User: What chemical problem does this site on the MoaD/ThiS family protein from a Candidatus Bathyarchaeota archaeon pose for a 78-residue minibinder?

Target: MIRVNLVILDENLRKIIGNKEIAFELSEDEATIEGLIMEAVKRYGCTILETFFKPGNSILLNGQNIEFLGGIKAKLSDGDRVAIMPLIAGGSKGKELYFTISIL

Starting binder: SEEPLSPEERRDRMIMIEILASDDEDEAIEYLRRNGIPLDPDKLYELFEKFLGGMEDYEEFFERFIRRVREEVRRERQ

This is the structural model for those sequences.
Amino acid sequence: MIRVNLVILDENLRKIIGNKEIAFELSEDEATIEGLIMEAVKRYGCTILETFFKPGNSILLNGQNIEFLGGIKAKLSDGDRVAIMPLIAGGSKGKELYFTISIL
Amino acid sequence: SEEPLSPEERRDRMIMIEILASDDEDEAIEYLRRNGIPLDPDKLYELFEKFLGGMEDYEEFFERFIRRVREEVRRERQ
Repeated sequence: MIRVNLVILDENLRKIIGNKEIAFELSEDEATIEGLIMEAVKRYGCTILETFFKPGNSILLNGQNIEFLGGIKAKLSDGDRVAIMPLIAGGSKGKELYFTISIL
Repeated sequence: SEEPLSPEERRDRMIMIEILASDDEDEAIEYLRRNGIPLDPDKLYELFEKFLGGMEDYEEFFERFIRRVREEVRRERQ
């Protein structure tokens, strides 16, 4: 078993969960970003899935975008910290990008 | 579109994220102390600009945080 923490920056998700951080215990054969997502969905339902895959959001493993680590197949180790980071363009820039994607 | 980060840069970005995830300035400072991260307001500001520049939603909190770090450094010089 390994222990991984998911850091929540999304305000709505924080309100739903009632915490800014979620601890998960994963077996070694489930120790991937995909395994973490599956366990999060089991615990919190589809709402958390939308946050992981919202256009513009990035999934970071110990500060590195998982696209450089094999995507959702990226391996997790005990004590790892995972964060979902919103699009870093400022509020107006980020909202414009999100709005454009939504209407396409 | 971004390049992979060095191990030091990954650590630095995660530190900025943990600061932003804090409920208030006191919690953010406690996080830094607990993890042995120096209270260096100029460095912390530099890292914020590097990794989080343009995130307007967080600027007010970060400005309060930096002000509070400067106060803590002043007290420690006594």

Advisor: The binder must cover exposed hydrophobic side chains on strands and loops while accommodating the charged and polar groups around them. Every structure and binding change discussed here is a computed prediction, unconfirmed by measurement.

User: The first trial is E18→Q. In the binder's first helix, E18 forms a salt bridge with target R81 but lies near the negative target E21. Does the edit favour binding or disfavour it?

Advisor: It is predicted to disfavour it strongly. No reliable bound arrangement emerges, suggesting that the salt bridge outweighs any repulsion.

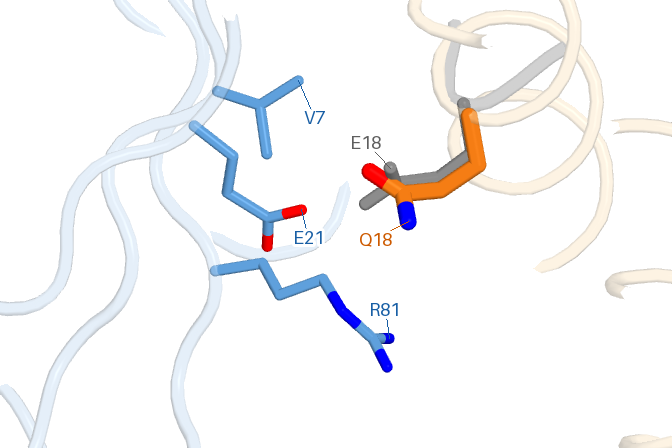
E18→Q, with the old side chain gray, the new one orange, and target V7, E21 and R81 blue. Each close-up shows one of several predicted models, with close polar atoms joined by dashes; the text counts only contacts that most of the models share.

User: Tell me if M14→T with I17→E compromises binding. On that helix, M14 rests against target N62 and G63, and I17 against target L9, A83 and M85.

Advisor: Yes, predicted binding is severely compromised, with no convincing complex. Burying a carboxylate in a hydrophobic patch is probably costly, though either edit could contribute.

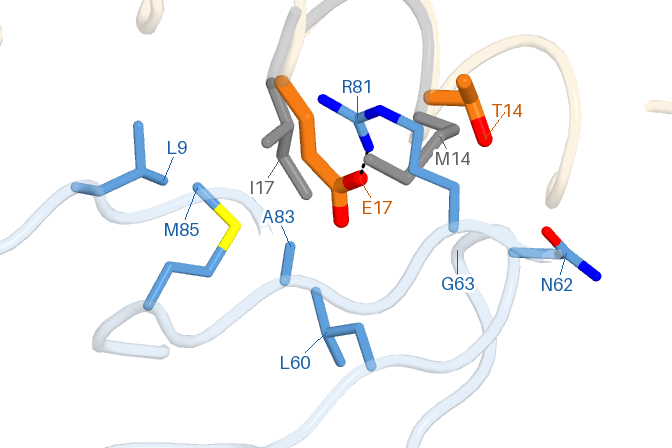
M14→T and I17→E beside target L9, N62, G63, A83 and M85.

User: Choose one label for E18→Q with F51→M: beneficial, detrimental, or neutral. E18 pairs with target R81; F51, in the third helix, grazes target M85.

Advisor: Highly detrimental in the prediction, which cannot place the binder reliably. E18→Q does that alone, so the effect of F51→M is unknown.

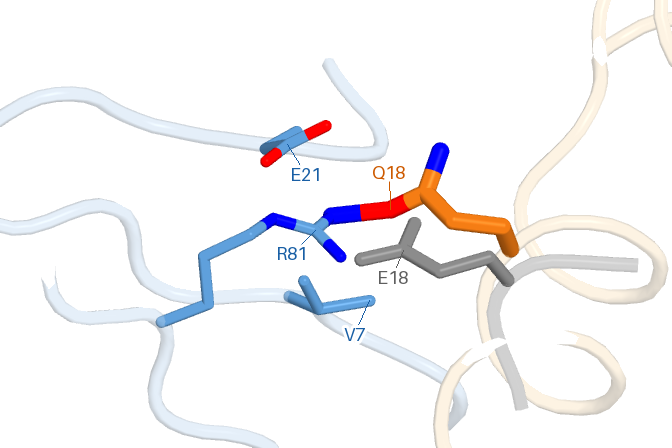
E18→Q near target V7, E21 and R81.

User: Might I17→V, shortening the side chain against target L9, A83 and M85, be expected to bind more poorly?

Advisor: No; predicted binding is similar, so the starting design stays. Valine loses target A83, while binder L52 and M55 reach target M85 and binder Y58 reaches target P86, perhaps compensating.

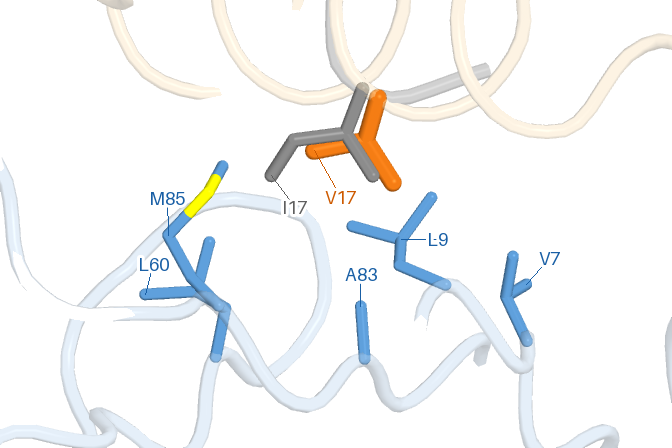
I17→V among target L9, A83 and M85.

User: F48, in the third helix, makes no lasting target contact. Which binds more tightly, the F48→Y variant or the best design so far?

Advisor: The variant, by prediction, so Y48 is carried forward. It makes no lasting contact either, but binder L52 and M55 now meet target M85. Any benefit seems indirect.

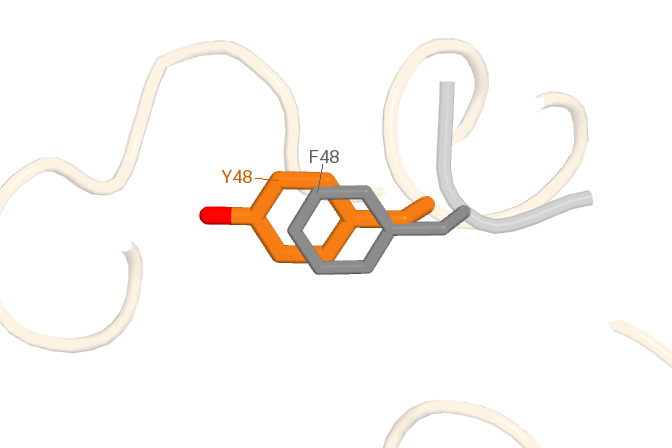
F48→Y on the binder.

User: What would you expect from R13→S with E18→Y? First-helix R13 lies against target L60 and hydrogen-bonds to target G63's backbone; E18 pairs with target R81.

Advisor: Much weaker predicted binding, without a dependable placement. Serine lacks arginine's reach and tyrosine lacks glutamate's charge, but this trial cannot separate their effects.

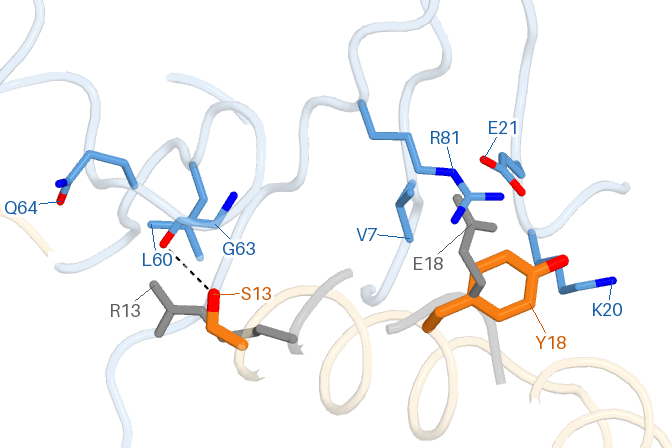
R13→S and E18→Y near target L60, G63 and R81.

User: Binder F51 now brushes target I88. Does F51→I favour binding or disfavour it?

Advisor: It heavily disfavours it in the model, leaving no credible complex. So faint a contact doesn't explain this; the ring may support the binder's own fold.

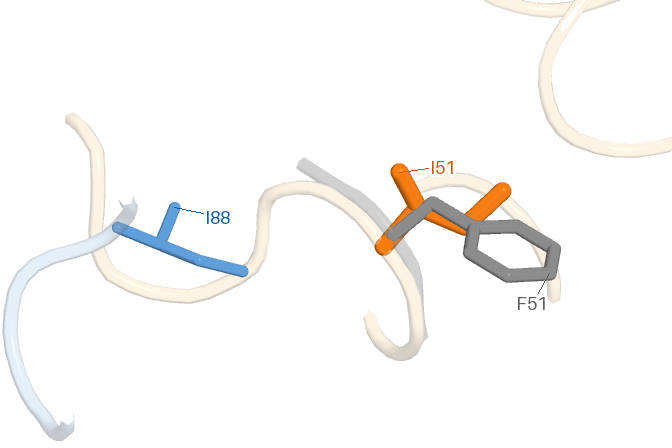
F51→I overlaid on the earlier design's pose, near target I88.

User: Tell me if M14→Y, at the position facing target N62 and G63, compromises binding.

Advisor: Yes, predicted binding falls sharply, and the binder's placement becomes uncertain. A rigid ring may not fit where flexible methionine does.

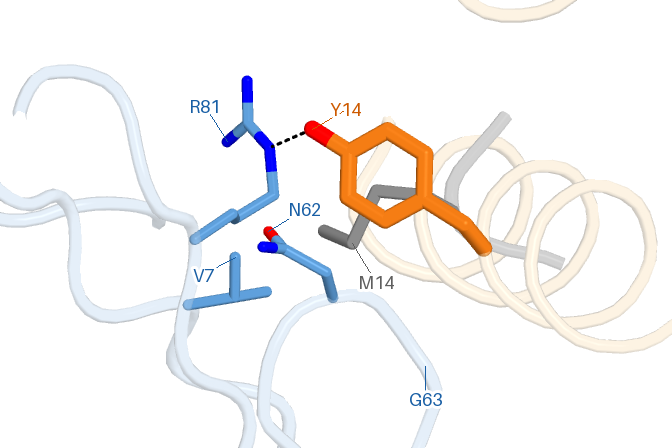
M14→Y beside target V7, N62, G63 and R81.

User: First-helix R10 leans on target G63 and Q64. Is R10→Q beneficial, detrimental, or neutral?

Advisor: Beneficial, as computed, and it is kept. Glutamine touches the same residues, so the contacts don't explain the gain, but positive charge seems unnecessary here.

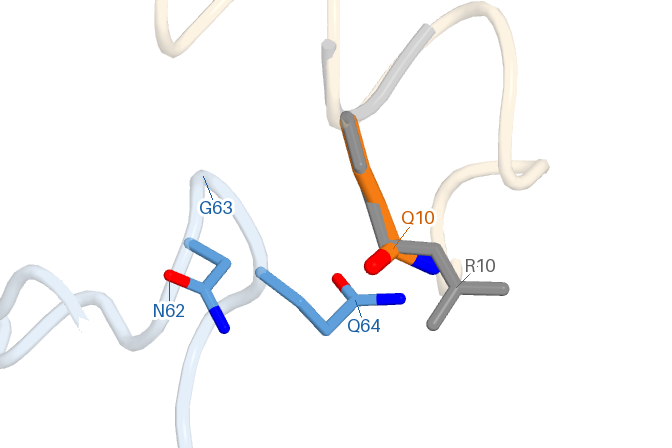
R10→Q beside target N62, G63 and Q64.

User: Might D23→P with L52→F bind more poorly? Binder loop residue D23 skims target R14 and K20; third-helix L52 contacts target M85.

Advisor: No; it is predicted to bind better, and both edits are kept. P23 has no persistent contact, while F52 spans target L9 and M85. Binder M14 and E18 gain target V7, and E18 adds a backbone hydrogen bond with target K20. Binder I17 loses target M85, and binder E27 its salt bridge to target K20. Broader hydrophobic coverage or a stiffer loop could help, but neither edit is isolated.

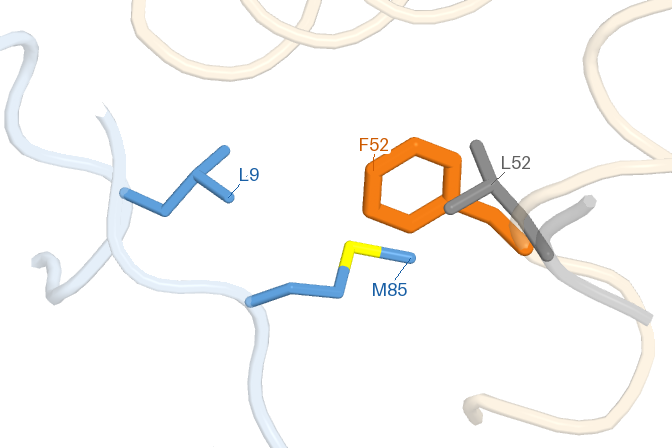
L52→F beside target L9 and M85.

User: Binder M14 now touches target V7, N62, G63 and R81. Which binds more tightly, M14→Q or the best design so far?

Advisor: Neither; their predictions look equivalent, so methionine stays. Glutamine touches target N62 and hydrogen-bonds to target G63's backbone, plausibly offsetting the lost packing.

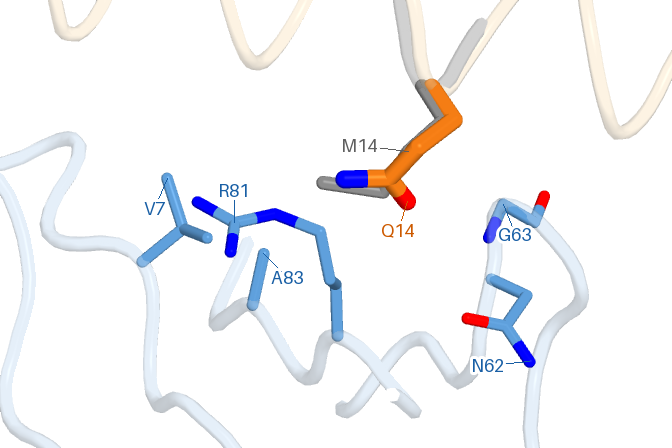
M14→Q among target V7, N62, G63 and R81.

User: Binder I17 sits on target L9 and A83. What would I17→L do to binding, if anything?

Advisor: It is expected to weaken it greatly. Leucine keeps both contacts, though binder F52 loses target L9. That hardly explains so large a drop; the site may prefer the beta-branched shape that isoleucine and valine share.

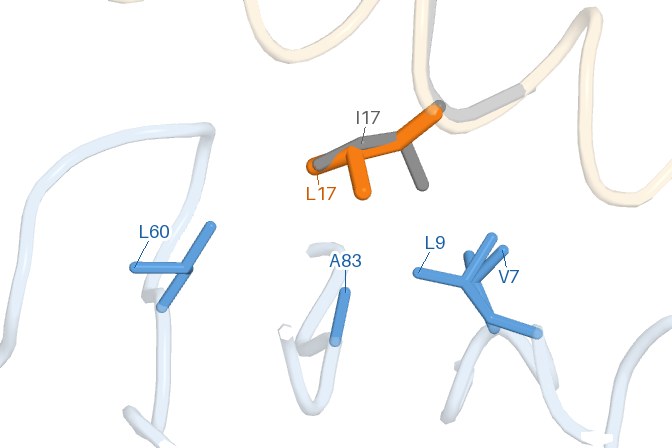
I17→L among target V7, L9, L60 and A83.

User: Does M14→Q with E63→A favour binding or disfavour it? M14 covers target V7, N62, G63 and R81; fourth-helix E63 has no regular target partner.

Advisor: Neither, the model suggests, and the pair is set aside. Q14 again bonds to target G63's backbone, and A63 remains unengaged.

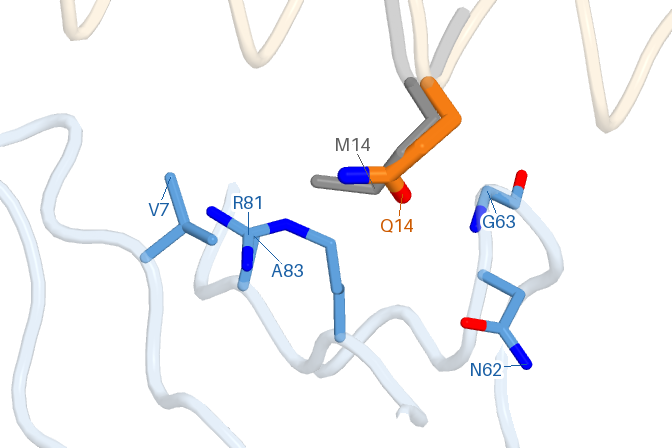
M14→Q near target V7, N62 and G63.

User: Tell me if that same M14→Q compromises binding alongside E18→D. Binder E18 now touches target V7 and forms salt bridges with target K20 and R81.

Advisor: Yes, predicted binding is weaker. Aspartate keeps target R81 but loses target V7 and K20. Since M14→Q alone is neutral, the shorter acid is the likely cause.

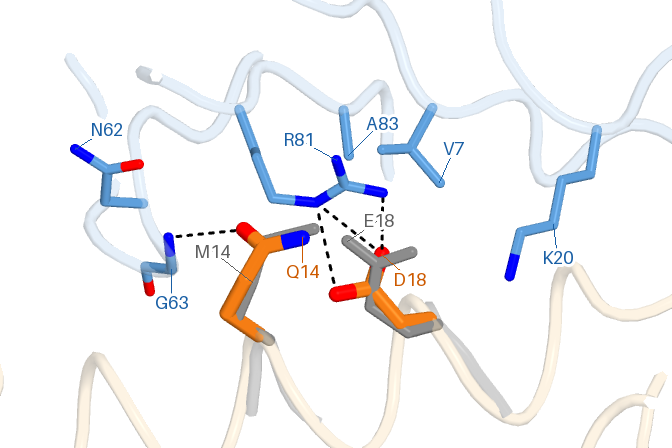
M14→Q and E18→D near target V7, K20, G63 and R81.

User: Choose a label for L5→Y with E18→W: beneficial, detrimental, or neutral. Binder loop residue L5 makes a backbone hydrogen bond with target Q64; E18 bridges target K20 and R81.

Advisor: Severely detrimental, by prediction, with no trustworthy complex. This fits the other variants lacking an acid at binder position 18, although L5→Y may contribute.

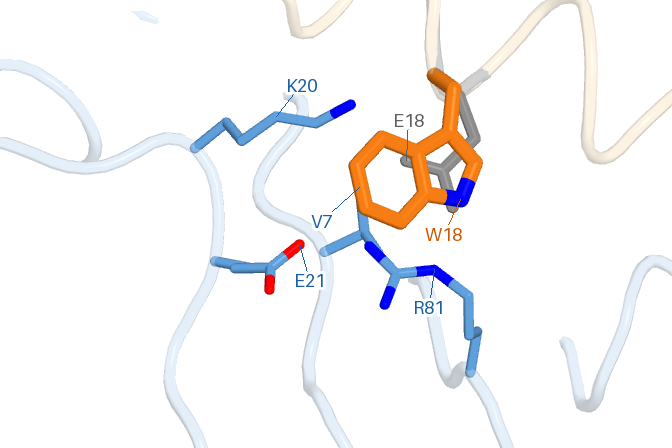
E18→W overlaid on the earlier design's pose, near target K20 and R81.

User: Might G53→L, at a binder loop position just brushing target I88, bind more poorly?

Advisor: No; modelled binding is similar, and glycine stays. Leucine also only grazes target I88, probably burying little extra surface.

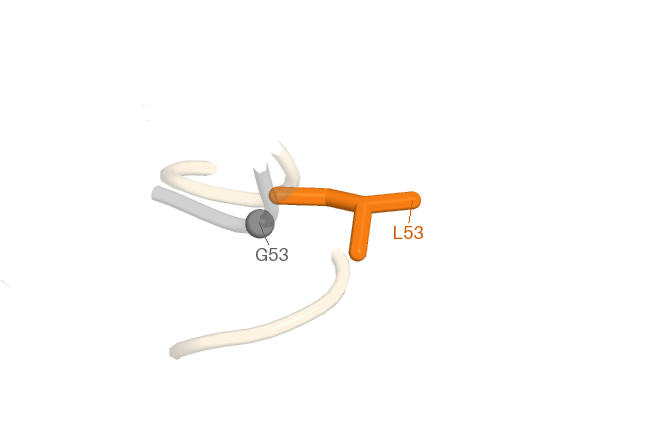
G53→L on the binder.

User: Third-helix Y45 lacks a consistent target contact. Which binds more tightly, Y45→I or the best design so far?

Advisor: Neither is predicted to lead, so tyrosine stays. Isoleucine also lacks a consistent contact, suggesting this position contributes little to the interface.

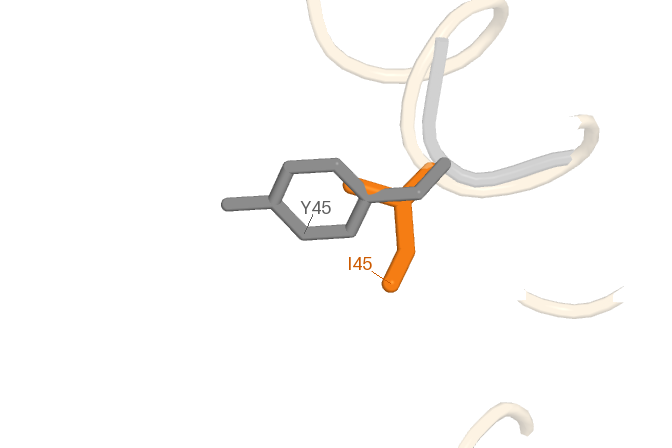
Y45→I on the binder.

User: What would you expect from M14→Q with G53→P? M14 contacts target V7, N62, G63 and R81, while G53 skims target I88.

Advisor: Probably no change in predicted binding, so neither is kept. Q14 bonds to target G63's backbone and P53 settles against target I88, while binder F52 loses target L9. These shifts may cancel.

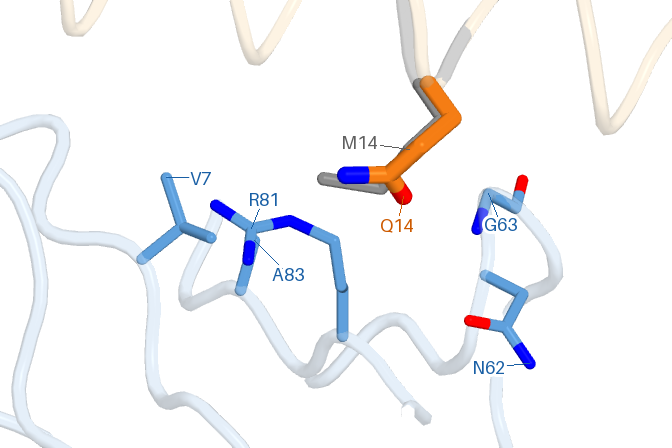
M14→Q beside target N62, G63 and R81.

User: Which design is best overall?

Advisor: The one carrying R10→Q, D23→P, F48→Y and L52→F, predicted to bind far better than the start, with a confidently modelled interface.

Its sequence: SEEPLSPEEQRDRMIMIEILASPDEDEAIEYLRRNGIPLDPDKLYELYEKFFGGMEDYEEFFERFIRRVREEVRRERQ

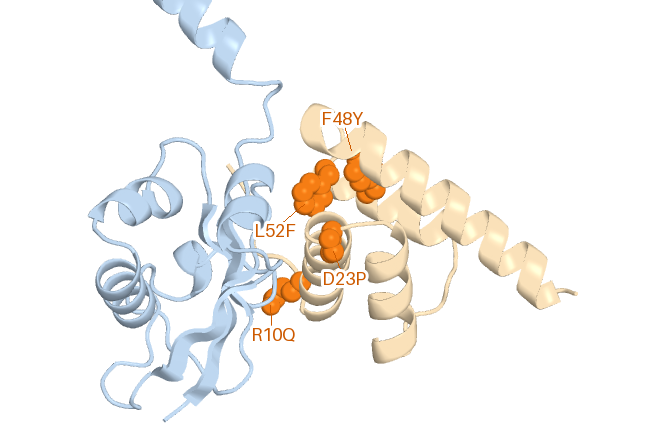
The final complex, with the target pale blue, the binder pale orange and the changed side chains as orange spheres.

User: What does this target want from a binder?

Advisor: The predictions favour an interface built on the binder's first helix. Position 18 does best with glutamate, long enough to reach target K20 and R81. Position 17 suits isoleucine or valine against target L9, and position 14 a flexible methionine or glutamine beside target N62 and G63. Glutamine is preferred to arginine at position 10, while binder R13 bonds to the target backbone, though its importance is not isolated.

Alongside that helix, binder F52 covers target L9 and M85, a change favoured together with P23, and binder M55 covers target P86 and I88. The predictions also favour binder Y48 and F51, despite little direct contact. They argue against neutralising or shortening the acid at 18, leucine or probably a charge at 17, tyrosine at 14, and isoleucine at 51.